User: The target is a ribonuclease domain-containing protein from Pseudonocardiaceae, possibly a single domain of it: MALSDLSADARQTVSDAQDGASGETYENREGVLPECEDGHYQLFHVGSQDRVIAGGDGEIYYTPDLYETFQAVDLDS

The starting design is a 78-residue minibinder: NNLLAAFAESLSEEEAERILEEARRFIREVLRRYSSEEIRENARRLERLVLAFESSGDYLVIPRILKIMEEIRRLIAQ

Computed backbone of the complex, before any changes:
């Protein structure tokens, strides 16, 4: 999904994560994201249903539905 | 809605763990006893949500876990 497809609040959350804000650890026990070392993914709250997950290499994933579906966010758009 | 968020915020760690243990037992029992594709698909969805809670610590997942358990019970009863 494009970065411009996100709400203003979600885009702000992505910006905060890119600027080094600390989230909560997301363990990826479902295996829905690429396998990486412990502590690679951080979780950020946006609204009641949506979340941003930031990877240690600058990857951004978005879920609008409390972890039921995920999309990678295209940061170059 | 606000009622589900208030419920989730009111849960103790012990209460949350009891719900998760119940959900895990329920998933195993459902997959053991039922061959219905619709029931089994919902059991797998429930399993993914249990894992999502374990990955995130996000208490807002718990009301959804309970809701899917009730949906599976409804499917079994019809």
């Amino acid at each position: 999904m494009a970065l411009s497809d996100l709400s203003a609040d979600a885009r702000q959350t992505v910006s905060d994560a890119q600027d080094g804000a600390s989230g909560e650890t997301y363990e990826n026990r479902e295996g829905v994201l690429p396998e990486c070392e412990d502590g690679h993914y951080q979780l950020f709250h946006v609204g009641s249903q949506d979340r941003v997950i930031a990877g240690g290499d600058g990857e951004i994933y978005y879920t609008p539905d409390l972890y039921e579906t995920f999309q990678a966010v295209d940061l170059d758009s | 809605n606000n009622l589900l968020a208030a419920f989730a915020e009111s849960l103790s760690e012990e209460e949350a763990e009891r719900i998760l243990e119940e959900a895990r037992r329920f998933i195993r029992e459902v997959l053991r006893r039922y061959s219905s594709e619709e029931i089994r698909e919902n059991a797998r969805r429930l399993e993914r949500l249990v894992l999502a809670f374990e990955s995130s610590g996000d208490y807002l997942v718990i009301p959804r876990i309970l809701k899917i358990m009730e949906e599976i019970r409804r499917l079994i009863a019809q």

Where do they meet?

Advisor: Mostly on target loops, around Tyr26 to Glu30 and Asp65 to Glu68. The binder's third helix spans both stretches, while the following loop and fourth helix meet the second and reach target Gln49 and Arg51. Every structure and binding effect described here is computed, not measured.

User: What does L49N/S56N do?

Advisor: It is predicted to impair binding greatly. Binder Asn49 hydrogen-bonds to target Glu68 where leucine packed against it, while binder Asn56 keeps serine's contacts with target Tyr26 and Tyr67. Farther off, binder Glu54 loses its salt bridge to target Arg29. The new polar contact may be poor compensation, and the starting sequence remains the working design.

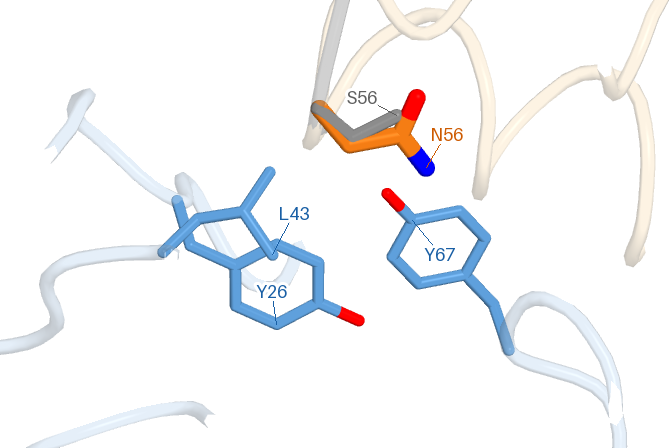
S56N beside target Tyr26, Leu43 and Tyr67, with the old side chain gray, the new one orange and target residues blue. Each close-up shows one of several predicted models, with close polar atoms joined by dashes; the text follows the consensus of the predictions, so the two can differ.

User: And L51F/D58L?

Advisor: Predicted affinity decreases sharply, and no reliable binding arrangement emerges. Originally, binder Leu51 rests on target Glu30, and binder Asp58 forms a salt bridge with target Arg51 and a hydrogen bond with Tyr67. A leucine side chain can make neither bond, which plausibly contributes.

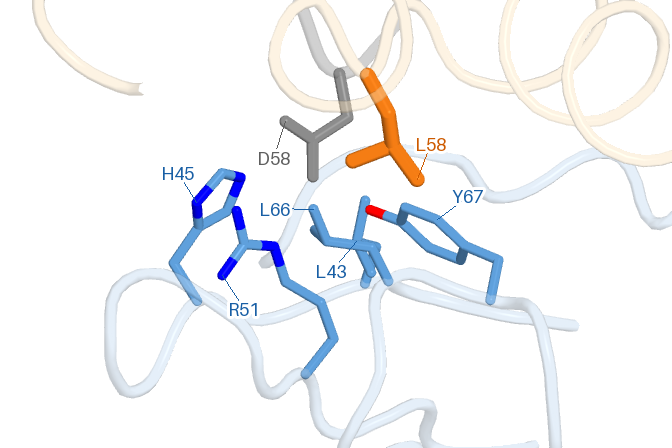
D58L overlaid on the earlier pose, near target His45, Arg51 and Tyr67.

User: How does E54Q/S55L fare?

Advisor: It is predicted to be strongly deleterious, leaving the binder's placement uncertain. Glutamine lacks the charge that pairs binder Glu54 with target Arg29. Binder Ser55 hydrogen-bonds to target Glu30 and the backbone of Glu27, Asn28 and Arg29, a polar niche that probably suits leucine poorly.

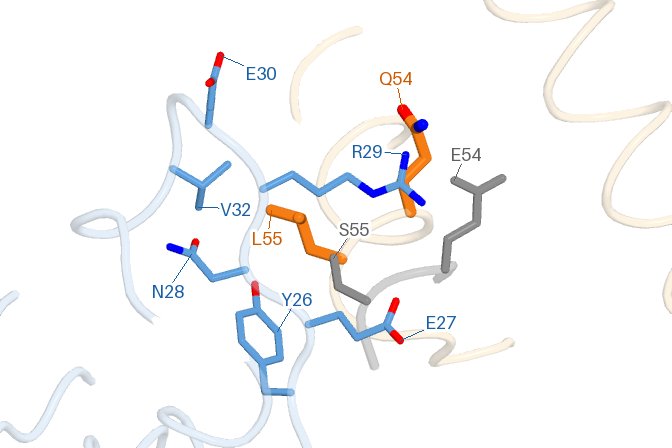
S55L and E54Q with target Tyr26 through Glu30.

User: What about A52Y/R64Q?

Advisor: The pair is predicted to destabilize the complex severely, and the new contacts cannot be trusted. Binder Ala52 lies against target Tyr67, where a ring may not fit. Glutamine also removes the charge behind binder Arg64's salt bridge to target Glu68.

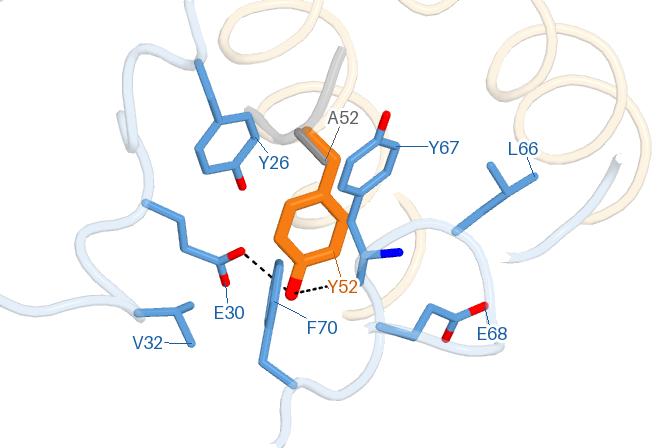
A52Y among target Tyr26, Glu30, Tyr67 and Glu68.

User: What happens with L49M/D58L?

Advisor: These changes are predicted to diminish binding greatly, with no dependable pose. Methionine might preserve binder Leu49's packing on target Glu68, but the binder again loses Asp58, its charged partner for target Arg51. That loss is a suspect, though it is not isolated.

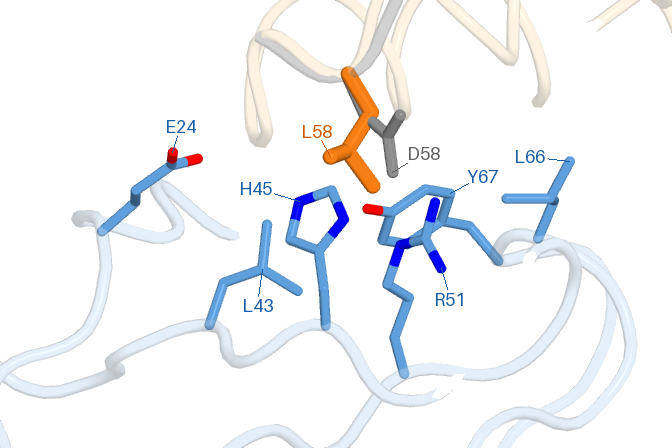
D58L superimposed on the earlier pose, with target Arg51, Leu66 and Tyr67.

User: And E41R/V61I?

Advisor: This design is predicted to be neutral. Binder position 41 has no lasting target contact with either residue, and Ile61 sits against target Tyr67 as valine does. The extra carbon seems tolerated, but neither change is kept.

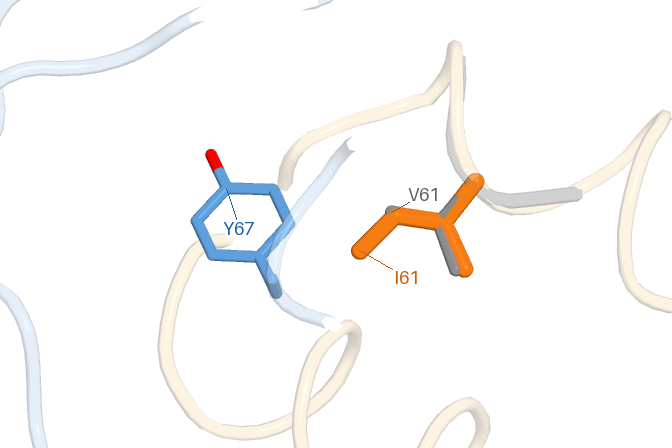
V61I next to target Tyr67.

User: What does E54Y/R64K do?

Advisor: It is predicted to improve binding, and this becomes the working design. Binder Tyr54 gives up the salt bridge to target Arg29 but still packs against it, as aromatic rings often do with arginine. Binder Lys64 keeps the salt bridge to target Glu68 and the hydrogen bond to Asp65's backbone, loses contact with Gln49 and Leu66, and adds packing on Glu68. Either change, or both, could supply the gain.

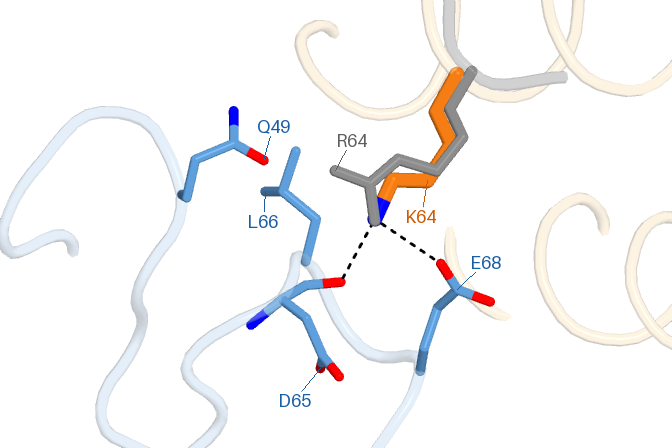
R64K with target Gln49, Asp65, Leu66 and Glu68.

User: From there, how does A52L/Y54F fare?

Advisor: Predicted affinity decreases greatly. Binder Leu52 reaches target Tyr26 and Glu30 as well as Tyr67, but binder Phe54 leaves target Arg29 and only grazes Glu27. Binder Leu49 and Lys64 also stop packing on target Glu68. Bulk at position 52 may shift the helix, gaining local contacts at its neighbours' expense.

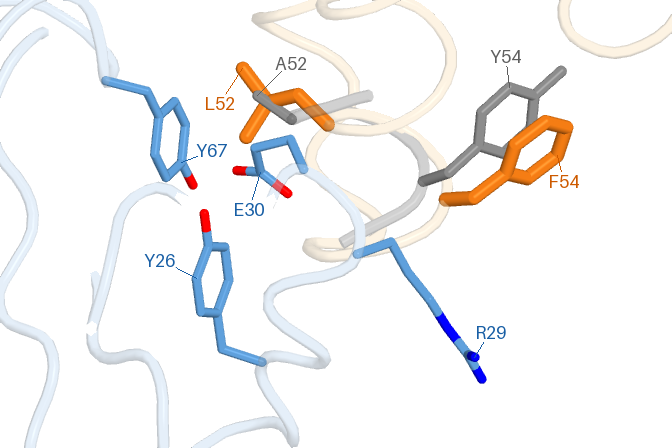
A52L and Y54F with target Tyr26, Arg29, Glu30 and Tyr67.

User: What about N1S/L60M?

Advisor: The pair is predicted to boost binding, so both changes join E54Y/R64K in the working design. Binder position 1 makes no persistent target contact before or after. Binder Leu60 touches target Ser48 and Leu66, whereas Met60 retains only Leu66. These contacts do not explain the gain.

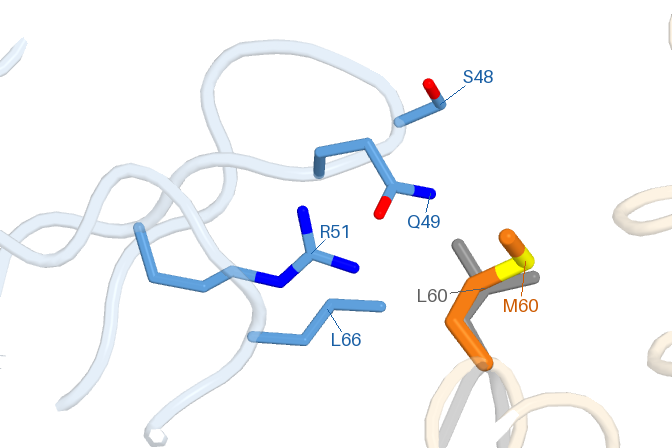
L60M near target Ser48, Gln49, Arg51 and Leu66.

User: And R48A/L49K?

Advisor: It is predicted to be highly deleterious. Binder Ala48 just brushes target Glu30, where arginine had no steady contact. Binder Lys49 swaps packing on target Glu68 for a salt bridge and hydrogen-bonds to the backbone of Asp65 and Leu66. However, binder Lys64 loses its own bond to target Asp65, so the lysines may be competing.

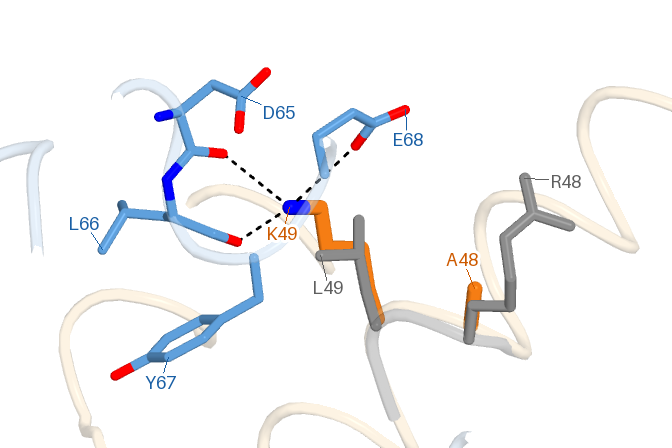
L49K and R48A with target Asp65 through Glu68.

User: What happens with L49F/V61S?

Advisor: Together they are predicted to impair binding severely. Binder Phe49 packs on target Glu68 as leucine does, but binder Lys64 no longer does so. Binder Ser61 hardly reaches target Tyr67, which valine rests against. Losing nonpolar contact with that ring may be part of the cost.

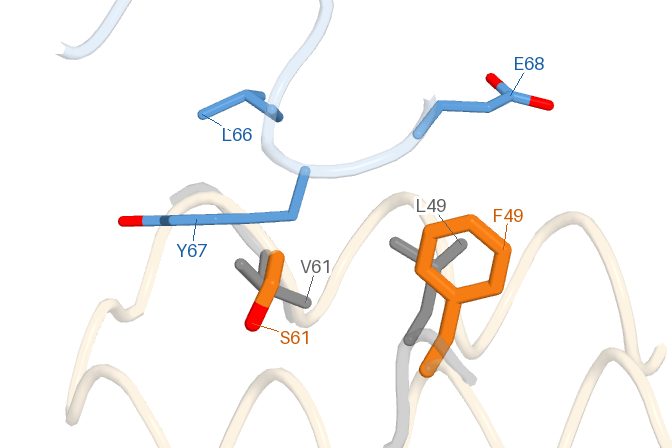
L49F and V61S beside target Leu66, Tyr67 and Glu68.

User: How about A52L/S55G?

Advisor: This design is predicted to destabilize the complex greatly. Binder Leu52 again adds target Tyr26 and Glu30 to its contacts, and binder Leu49 again comes off target Glu68. Of serine's network, binder Gly55 keeps only the backbone-to-backbone bond with target Glu27, suggesting that smallness alone is insufficient there.

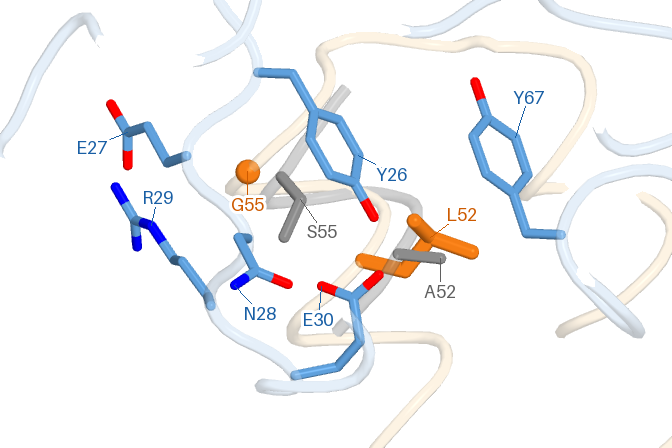
S55G and A52L with target Tyr26 through Glu30 and Tyr67.

User: What does L49S/A52K do?

Advisor: Predicted affinity decreases steeply, and the binder has no well-defined position. Binder Leu49 and Ala52 offer nonpolar surfaces to target Glu68 and Tyr67, respectively. Serine may be too short and polar for the first role, and lysine too long for the second.

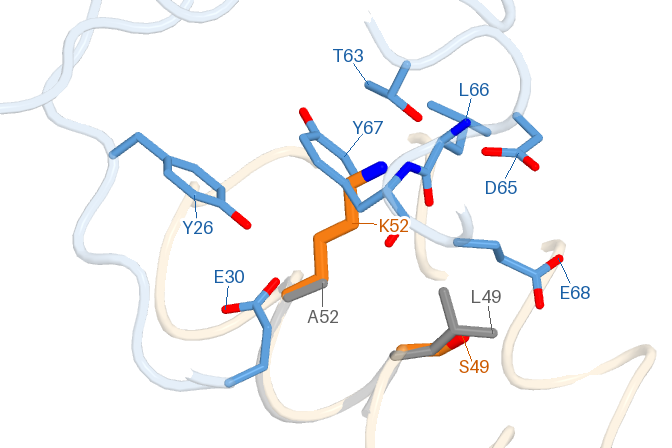
L49S and A52K placed on the earlier pose, near target Tyr26, Glu30, Tyr67 and Glu68.

User: And Y54H/D58L?

Advisor: It is predicted to diminish binding sharply, with no credible pose to inspect. Histidine offers target Arg29 a smaller ring than binder Tyr54 does, and binder Asp58's bonds to target Arg51 and Tyr67 become impossible. D58L gives the same outcome with different partners, which strengthens the case for aspartate.

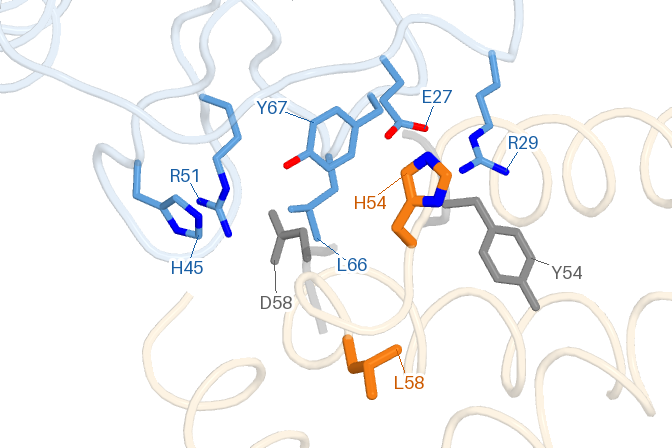
D58L and Y54H overlaid on the earlier pose, with target Arg29, Arg51 and Tyr67.

User: How does R45W/S55W fare?

Advisor: The two tryptophans are predicted to be strongly deleterious. Binder Trp45 replaces the salt bridge to target Glu68 with packing and a hydrogen bond to Leu66's backbone. Binder Trp55 merely leans on target Glu27, losing serine's hydrogen bonds, while binder Tyr54 and Ser56 part from target Arg29 and Tyr26. That loop probably cannot accommodate so large a ring.

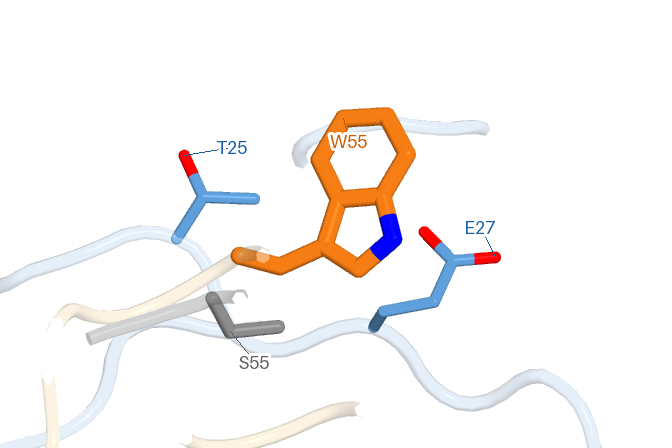
S55W near target Thr25 and Glu27, with the old binder laid onto the new pose.

User: What about L49R/S55Q?

Advisor: It is predicted to impair binding greatly. Binder Arg49 still packs on target Glu68 and adds a bond to Leu66's backbone, but binder Arg45 loses its salt bridge. Binder Gln55 still hydrogen-bonds to the target backbone, now at Glu27, Arg29 and Glu30, yet binder Tyr54 slips off target Arg29. The longer side chains seem to disturb their neighbours.

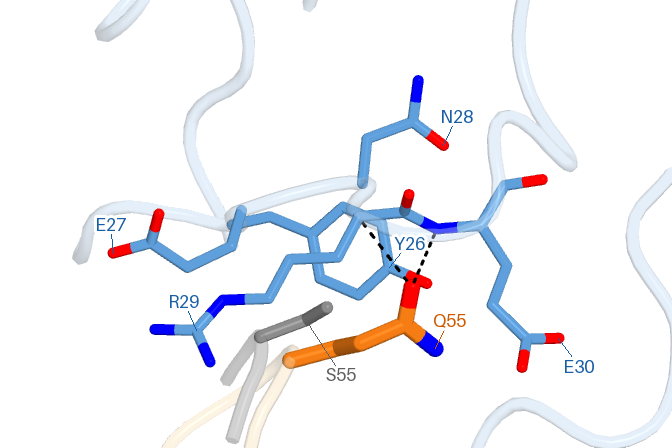
S55Q with target Tyr26 through Glu30.

User: Which design is best overall?

Advisor: The one carrying N1S/E54Y/L60M/R64K. Its predicted affinity increases greatly over the start, and its interface is modelled with confidence.

Its sequence is: SNLLAAFAESLSEEEAERILEEARRFIREVLRRYSSEEIRENARRLERLVLAFYSSGDYMVIPKILKIMEEIRRLIAQ

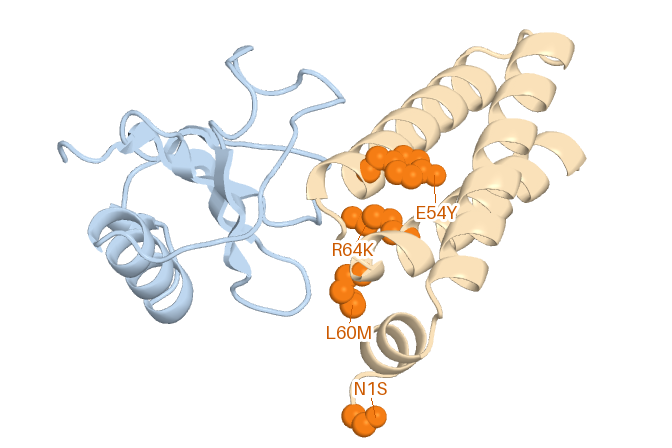
The whole final complex, with the target pale blue, the binder pale orange and side chains that differ from the start as orange spheres.

User: What does this target want from a binder?

Advisor: Because the changes come in pairs, individual preferences are inferences. The predictions favor two polar anchors on the binder: Ser55, small and able to hydrogen-bond within the target's Glu27 to Glu30 loop, and Asp58, pairing with target Arg51 and Tyr67. Around target Tyr67, they favor small side chains at binder positions 52 and 56, and valine or isoleucine at 61.

Facing target Glu68, they favor binder Leu49 flanked by positive Arg45 and Lys64. The best design also sets binder Tyr54 against target Arg29 and binder Met60 against target Leu66.

The predictions disfavor enlarging binder Ala52, replacing Ser55 or Leu49, and making position 58 hydrophobic. A side chain that gains contacts of its own can still accompany weaker predicted binding when its neighbours lose theirs.